Q: The target is [ribosomal protein bS18]-alanine N-acetyltransferase from Pseudomonadota.

Target sequence: MDESMSALPTPPANARPARRQARLEVRFEALTLARLDAVLAVEQSAYPNPWTRGNFTDAIASGYQAQVLMAGEHLLGYFVAMMGVDEVHLLNITVAPAFQRQGWARVLLDALTLWARRRGAQWLWLEVRVSNLRAQHVYQAQGFRCVGERKRYYPAAQGGWREDAMIMSLAL

Starting antibody Fv: VH: QVQLVQSGAEVKKPGASVKVSCKASGYTLTFVATHWVRQAPGQRLEWMGDIKPLLNYQGYNQKFKGRVTITRDTSASTAYMELSSLRSEDTAVYYCARRYFKRIDSWGQGTLVTVSS VL: DIVMTQSPLSLPVTPGEPASISCRSRQSPVYKDGMKYIAWYLQKPGQSPQLLIYKVSRRFSGVPDRFSGSGSGTDFTLKISRVEAEDVGVYYCFQSSISSPTFGGGTKLEIK

Folding the sequences together gives this model.
């Protein structure tokens, strides 16, 4: 239950510079209750500690910025972000396992960044496991910087010690 | 619109425990931190601890040395603070508060806990 | 824990006159992002605290513009340009940049 948190490690998204992937015509759509079964299937396949249905329904009910990235009928990924007056907190960003390592994490982050800038946000924030070096590299390539830590934030993957979170931010 | 409503005043003897509840409305506890702060009569505000968004992860002020337990029940929209091994110096008003984008911007009405020997 | 020291402890003011409250941090309260998470709260008699200023100088929604915050290094100031009767209460500075969050000792603002 408590394993489903903002800035959960994205699956190994394409941490390398994007290369010419298969050409896909893509679009963003609102993450609605109608899409939730598909989103949950991806979420459960992407993480050992996935968000629950209740976490997604709470985010939707709270009016958070929640978007899915689609190619035809394929769900490529999604993000959920909480809005403040001048700050945005990225709560979840996920690329479906079948589409990882193809640059889609960057596409999701670019869309979020553009939207945040239009709303006048000055900062984006996220948490990421200190052990998730691939996600950290993806965030760093987008201009995120480490700005702190939260001790023992994440549940242990194998029933050991809880893992620290790196806090990263992006100036907009 | 945002409101935090706390449980009523309590009178306790030394050595007992107290559990204060904080029911949130106008937002969900799931995605924001809930903080607990106390104020003894005539004293400054004193941070006790918090519970982080989504994860069951707490931070505590070491002054209380494991006597404080902070929890939440998101299905009931309620956060809790339990203080054990009460002493007379624990007599205080206890507040819950939400932390929204690194600032505490909404407070409960406070719960007076009186510990009399 | 980082100590936040406020002065004065008591501040009697004639209505319409300015007031200035100081808060000093023992260490520079800079978070890794370069920002200082310094806030000011007012606790009116019999009430819960209410947020006035965050991030050193940002006025919270609904707070009158007679309240302003400033600071550099370890020294922070809350100013009230013209004190009104409704401003009576105890003012607290608060840091949440480093270590456990801590409140200052408070400054009681009173009408002369």
């Amino acid at each position: 239950m408590d394993e489903s948190m903002s800035a959960l490690p994205t699956p190994p998204a394409n941490a390398r510079p994007a290369r010419r992937q298969a050409r896909l015509e893509v679009r963003f759509e609102a993450l609605t209750l109608a899409r939730l079964d598909a989103v949950l299937a991806v979420e459960q396949s992407a993480y050992p500690n996935p968000w629950t249905r209740g976490n997604f329904t709470d985010a939707i009910a709270s009016g958070y910025q929640a978007q899915v990235l689609m190619a035809g009928e394929h769900l490529l990924g999604y993000f959920v972000a909480m809005m403040g007056v001048d700050e945005v907190h990225l709560l979840n960003i996920t690329v479906a396992p079948a589409f990882q390592r193809q640059g889609w994490a960057r596409v999701l982050l670019d869309a979020l960044t553009l939207w945040a800038r239009r709303r006048g946000a000055q900062w984006l924030w996220l948490e990421v496991r200190v052990s998730n070096l691939r996600a950290q590299h993806v965030y760093q390539a987008q201009g995120f910087r480490c700005v702190g830590e939260r001790k023992r934030y994440y549940p242990a993957a194998q029933g050991g010690w809880r893992e620290d979170a790196m806090i990263m931010s992006l100036a907009l | 619109q945002v409101q935090l409503v706390q449980s009523g005043a309590e009178v306790k003897k030394p050595g007992a425990s107290v559990k204060v509840s904080c029911k949130a409305s106008g937002y969900t506890l799931t995605f924001v931190a809930t903080h607990w702060v106390r104020q003894a009569p005539g004293q400054r505000l004193e941070w006790m601890g918090d519970i982080k968004p989504l994860l069951n992860y707490q931070g505590y002020n070491q002054k209380f040395k494991g006597r404080v337990t902070i929890t939440r029940d998101t299905s009931a929209s309620t956060a809790y603070m339990e203080l054990s091994s009460l002493r007379s110096e624990d007599t205080a008003v206890y507040y819950c508060a939400r932390r929204y984008f690194k600032r505490i911007d909404s407070w409960g009405q406070g719960t007076l806990v009186t510990v009399s020997s | 824990d980082i100590v936040m020291t406020q002065s004065p402890l008591s501040l009697p003011v004639t209505p319409g006159e300015p007031a200035s409250i100081s808060c000093r941090s023992r260490q520079s309260p800079v978070y890794k992002d370069g920002m200082k998470y310094i806030a000011w709260y007012l606790q009116k008699p019999g009430q819960s605290p209410q947020l006035l200023i965050y991030k050193v100088s940002r006025r919270f929604s609904g707070v009158p513009d007679r309240f302003s915050g400033s600071g550099s290094g370890t020294d922070f100031t809350l100013k009230i340009s013209r004190v009104e009767a409704e401003d009576v209460g105890v003012y607290y500075c608060f840091q949440s940049s480093i270590s456990s969050p801590t409140f200052g000792g408070g400054t009681k603002l009173e009408i002369k």

A: All structures and binding outcomes here are computed, not measured.

Q: Numbering each chain sequentially, what comes of LC Y to F at position 31 and K to V at 32?

A: Predicted affinity holds level, so the start remains the incumbent. In CDR-L1, LC F31 loses the tyrosine's faint contacts, while LC V32 rests on target V147 and G148 as lysine did, suggesting the charge matters little.

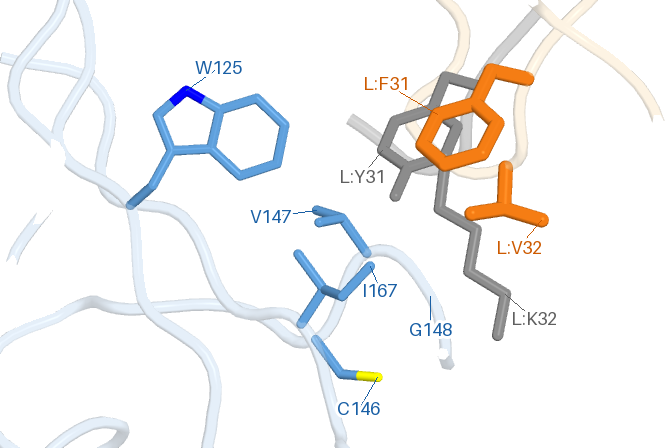
LC Y to F at 31 and K to V at 32 near target V147 and G148, with old side chains gray, new ones orange and target residues blue. Throughout, dashed lines are the polar contacts of just the one model drawn; the text counts only contacts that most of the models share.

Q: What about HC Y to G at position 57 and F to T at 101?

A: Predicted affinity falls sharply. HC Y57 in CDR-H2 hydrogen-bonded to the target's K151 backbone, and HC F101 in CDR-H3 covered target M82 to G84 and E87 to H89. No reliable pose emerges, plausibly because both replacements remove so much surface.

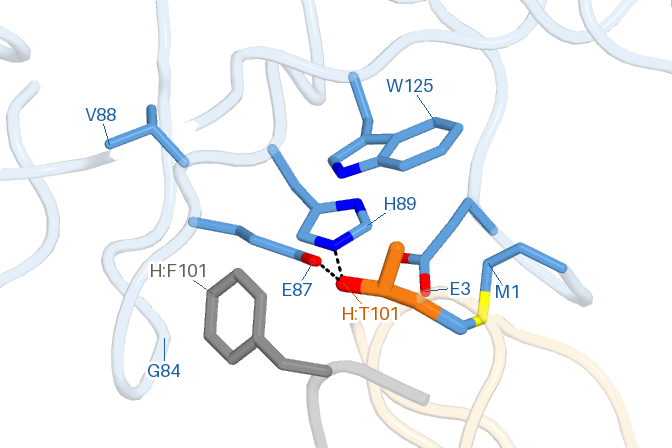
HC F to T at 101, with target G84, E87, V88 and H89.

Q: And HC L to Y at position 54 with LC M to Y at 35?

A: This variant is far inferior by the score. HC L54 lay against target M5, W51 and N55, and LC M35 against target W123. The tyrosines may be too bulky, but the pose is too uncertain to tell.

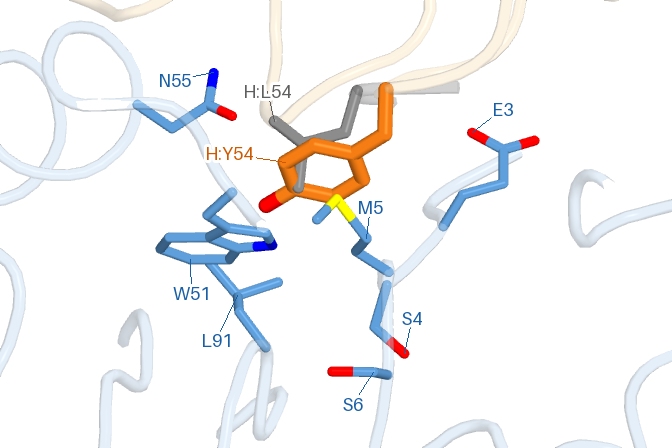
HC L to Y at 54, with target M5, W51 and N55.

Q: How do HC T to Y at position 30 and LC K to F at 32 fare?

A: A much weaker binder is expected, with no dependable pose. HC T30 hydrogen-bonded to target D58, which a long tyrosine may be unable to copy. LC 32 accepted valine earlier, but a ring might crowd target V147.

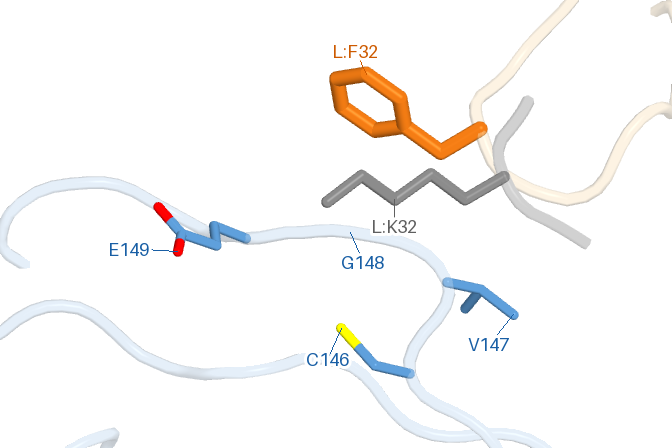
LC K to F at 32, with target C146 to E149.

Q: Take HC N to R at position 56 and F to R at 101, plus LC K to I at 32 and D to N at 33.

A: The set is predicted to be very harmful, and its placement is unresolved. HC N56 had no stable contact, while LC K32 and D33 both met target V147. Putting a charge in place of the HC F101 ring is one suspect among several.

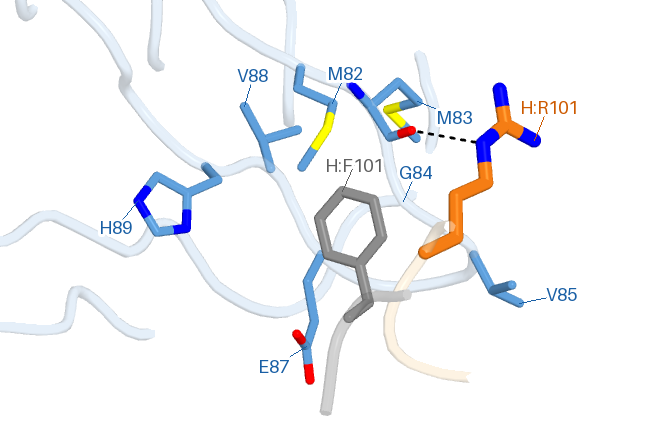
HC F to R at 101, with target M82, E87 and H89.

Q: What of HC F to L at position 31 and F to M at 101?

A: Predicted affinity falls steeply. HC F31 in CDR-H1 nestled among target W51, A59, Y64 and L91. No trustworthy pose forms although both replacements are hydrophobic, hinting that at least one site needs a ring's size or shape.

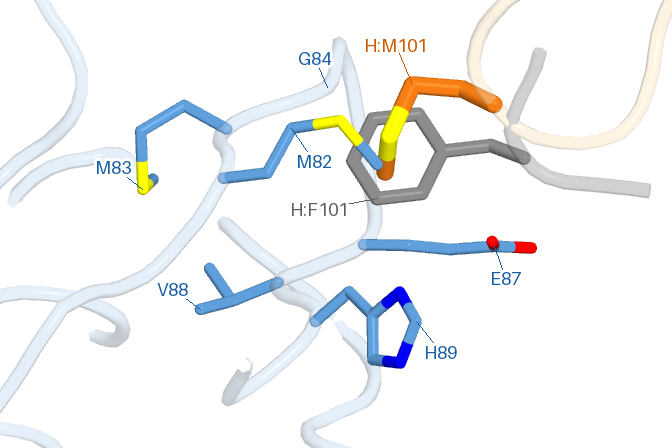
HC F to M at 101, with target M82, V88 and H89.

Q: Consider HC K to W at position 52, N to R at 56 and Y to M at 57, with LC K to N at 55.

A: Together they are predicted to be harmless, without displacing the incumbent. The pose moves: HC W52 reaches target H89 and W125, HC R56 grazes target D2, and HC M57 exchanges target K151 to Y153 for R150 and A165. At LC 55, a salt bridge to target E87 becomes a hydrogen bond. Gains and losses seem to cancel.

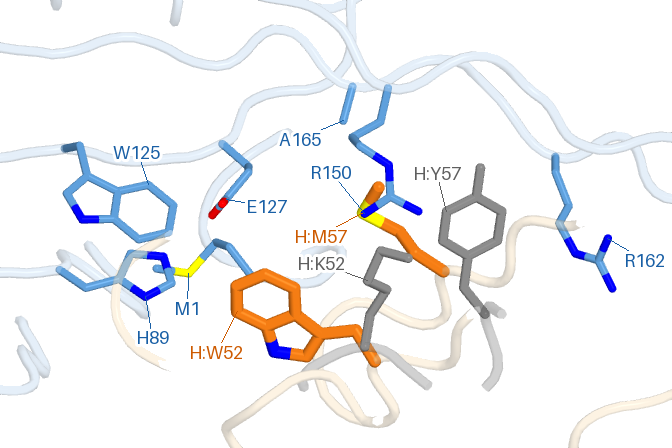
HC K to W at 52 and Y to M at 57, with target H89, W125 and R150.

Q: How about HC V to H at position 32 and LC Y to L at 37?

A: This is far superior by the score and becomes the incumbent. HC H32 sits against target M82, which the smaller valine only brushed, while LC L37 gives up a faint contact with target W125. The binder shifts, letting HC K102 pair with target E127 and HC Y57 meet target Y154 and P155. Neither edit can claim the gain alone.

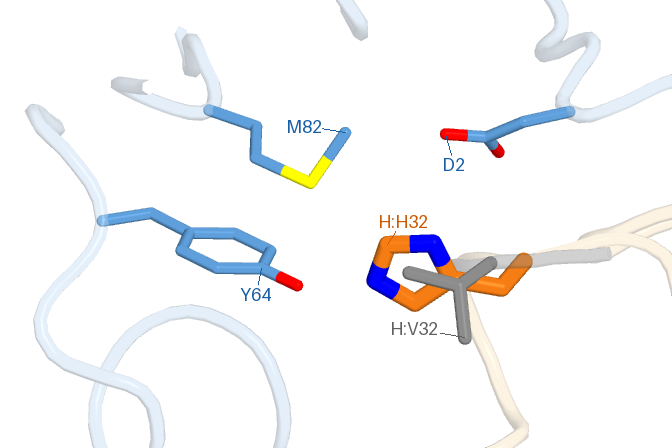
HC V to H at 32, with target Y64 and M82.

Q: What follows from HC K to L at position 102 and LC L to Y at 37?

A: Predicted affinity rises, and both edits carry forward. HC L102 forfeits the salt bridge but keeps target W125 and adds I167, nonpolar neighbours that should suit leucine. The restored LC Y37 now leans on target V147 and hydrogen-bonds to S169, so a residue's value may depend on the pose.

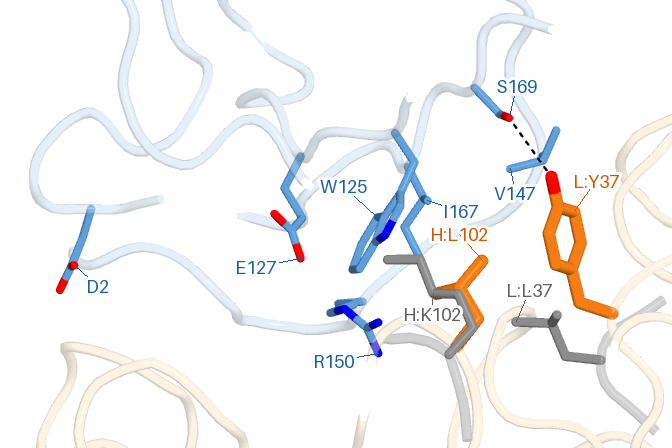
HC K to L at 102 and LC L to Y at 37, with target W125, I167 and S169.

Q: And HC F to I at position 31 with R to K at 103?

A: The pair is expected to give a much weaker binder. HC K103 preserves arginine's salt bridge to target E87. HC I31 keeps target Y64, adding a backbone hydrogen bond, but loses W51, D58, A59 and L91, making the missing ring the likelier cause.

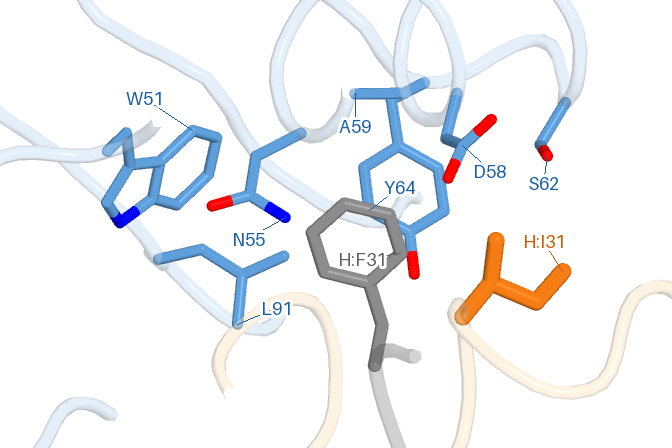
HC F to I at 31, with target W51, Y64 and L91.

Q: What about HC F to S at position 31, with LC Y to P at 31, Y to N at 54 and K to R at 55?

A: Predicted affinity falls a long way. In a shifted pose, HC S31 has only a backbone hydrogen bond to target Y64, and LC P31 retains just V147 of the target's C146 to E149 strand. Framework LC N54 loses target D86. LC R55 leaves target W123 to pair with D86, apparently too little to offset the missing rings.

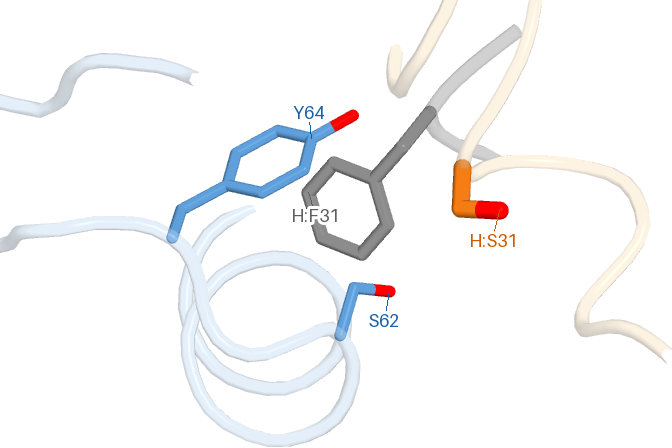
HC F to S at 31, with the old binder laid onto the new pose near target S62 and Y64.

Q: Suppose HC takes A to L at position 33 and K to N at 52, and LC takes Y to F at 31 and K to R at 55.

A: A stronger binder is expected, and it becomes the incumbent. HC N52 turns a simple contact with target Y153 into a hydrogen bond, and HC L33 newly skims target R150. LC F31 stays along the same strand, and LC R55 stays on target W123. HC D50 gains a salt bridge to target R150 while HC R99 no longer crowds that like charge. Better charge matching may explain the shared gain.

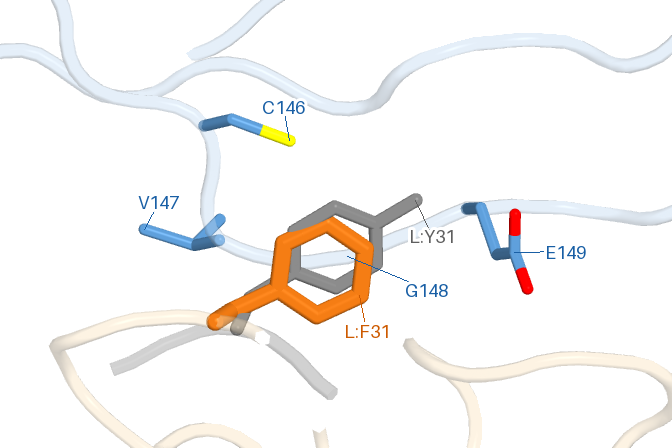
LC Y to F at 31, with target C146 to E149.

Q: How do HC H to Q at position 32 and LC Y to R at 37 compare?

A: They are inferior by the score. HC Q32 still meets target M82, but LC R37 loses target V147 and the S169 hydrogen bond. HC R99 again lies near target R150, so repulsion may contribute.

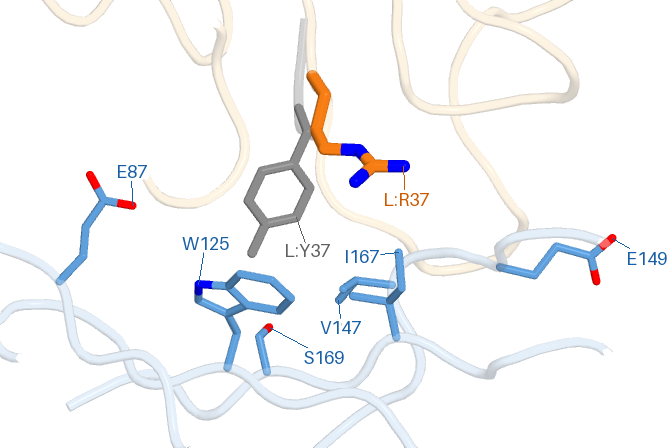
LC Y to R at 37, with target V147, I167 and S169.

Q: And LC R to K at position 55 with R to N at 58?

A: Predicted affinity is about unchanged, and the incumbent stays. In CDR-L2, LC K55 keeps target W123, but LC N58 gives up a salt bridge to target D86, a hydrogen bond to Q122 and contact with W123. The contacts don't explain why this costs so little.

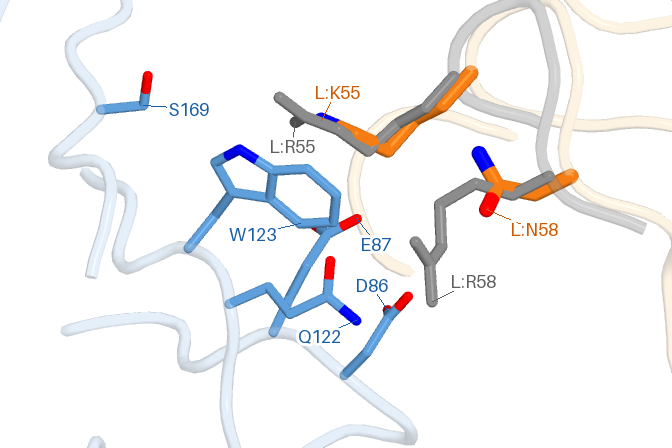
LC R to K at 55 and R to N at 58, with target D86, Q122 and W123.

Q: What of HC H to D at position 32, L to F at 54 and Y to F at 57, plus LC S to A at 99?

A: The combination is predicted to be severely harmful. HC F54 retains target W51 and N55, and HC F57 keeps target P155 amid new neighbours. However, HC D32 nearly loses target M82, a poor partner for a charge, and LC A99 in CDR-L3 loses the backbone hydrogen bond to target E149. Either loss could matter.

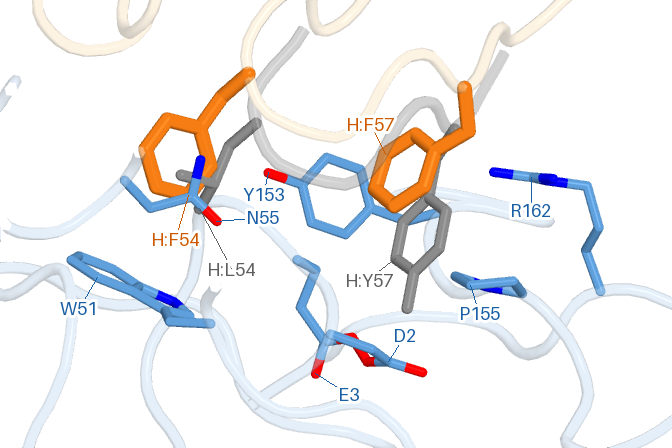
HC L to F at 54 and Y to F at 57, with target W51, N55 and P155.

Q: How about HC D to I at position 50 and LC Y to L at 54?

A: That variant is greatly inferior by the score, so the incumbent stands. HC D50's salt bridge to target R150 and LC Y54's hydrogen bond to target D86 vanish, and the pose moves. Nonpolar side chains can supply neither bond, which probably explains the drop.

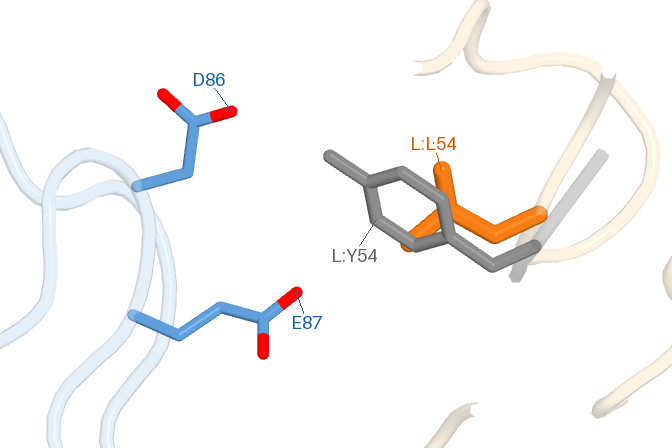
LC Y to L at 54, with target D86 and E87.

Q: Which design is best overall?

A: The incumbent, which is expected to be a far stronger binder than the start and has a confidently modelled interface. It differs by HC H32, L33, N52 and L102, and LC F31 and R55.

Final sequence: VH: QVQLVQSGAEVKKPGASVKVSCKASGYTLTFHLTHWVRQAPGQRLEWMGDINPLLNYQGYNQKFKGRVTITRDTSASTAYMELSSLRSEDTAVYYCARRYFLRIDSWGQGTLVTVSS VL: DIVMTQSPLSLPVTPGEPASISCRSRQSPVFKDGMKYIAWYLQKPGQSPQLLIYRVSRRFSGVPDRFSGSGSGTDFTLKISRVEAEDVGVYYCFQSSISSPTFGGGTKLEIK

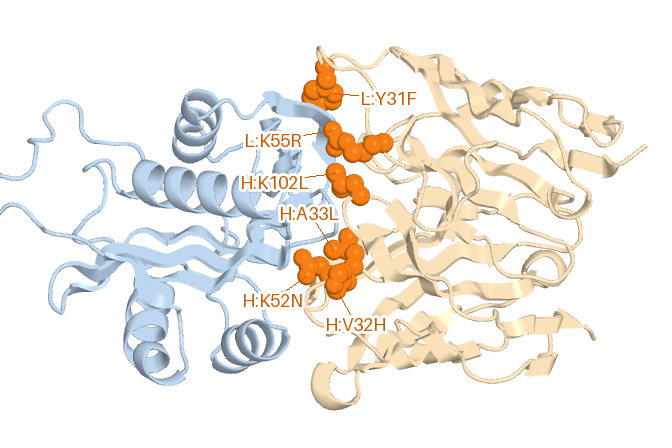
The whole final complex, target pale blue and binder pale orange, with side chains that differ from the start as orange spheres.

Q: What does this target want from a binder?

A: Edits came in groups, so single-position lessons are inferences. The predictions favor aromatic rings at HC 31, among target W51, Y64 and L91, and at HC 101, across target M82 to H89. They also favor histidine at HC 32 against target M82, leucine at HC 102 against target W125 and I167, and a ring at LC 31 along target C146 to E149.

Around these they favor matched polar partners: HC D50 for target R150, HC N52 for target Y153, LC Y37 for target S169 and LC Y54 for target D86. LC 55 and 58 look more forgiving. The predictions argue against removing the HC 31 or 101 rings, enlarging HC 54, placing an acid beside target M82, or crowding target R150 with positive charge.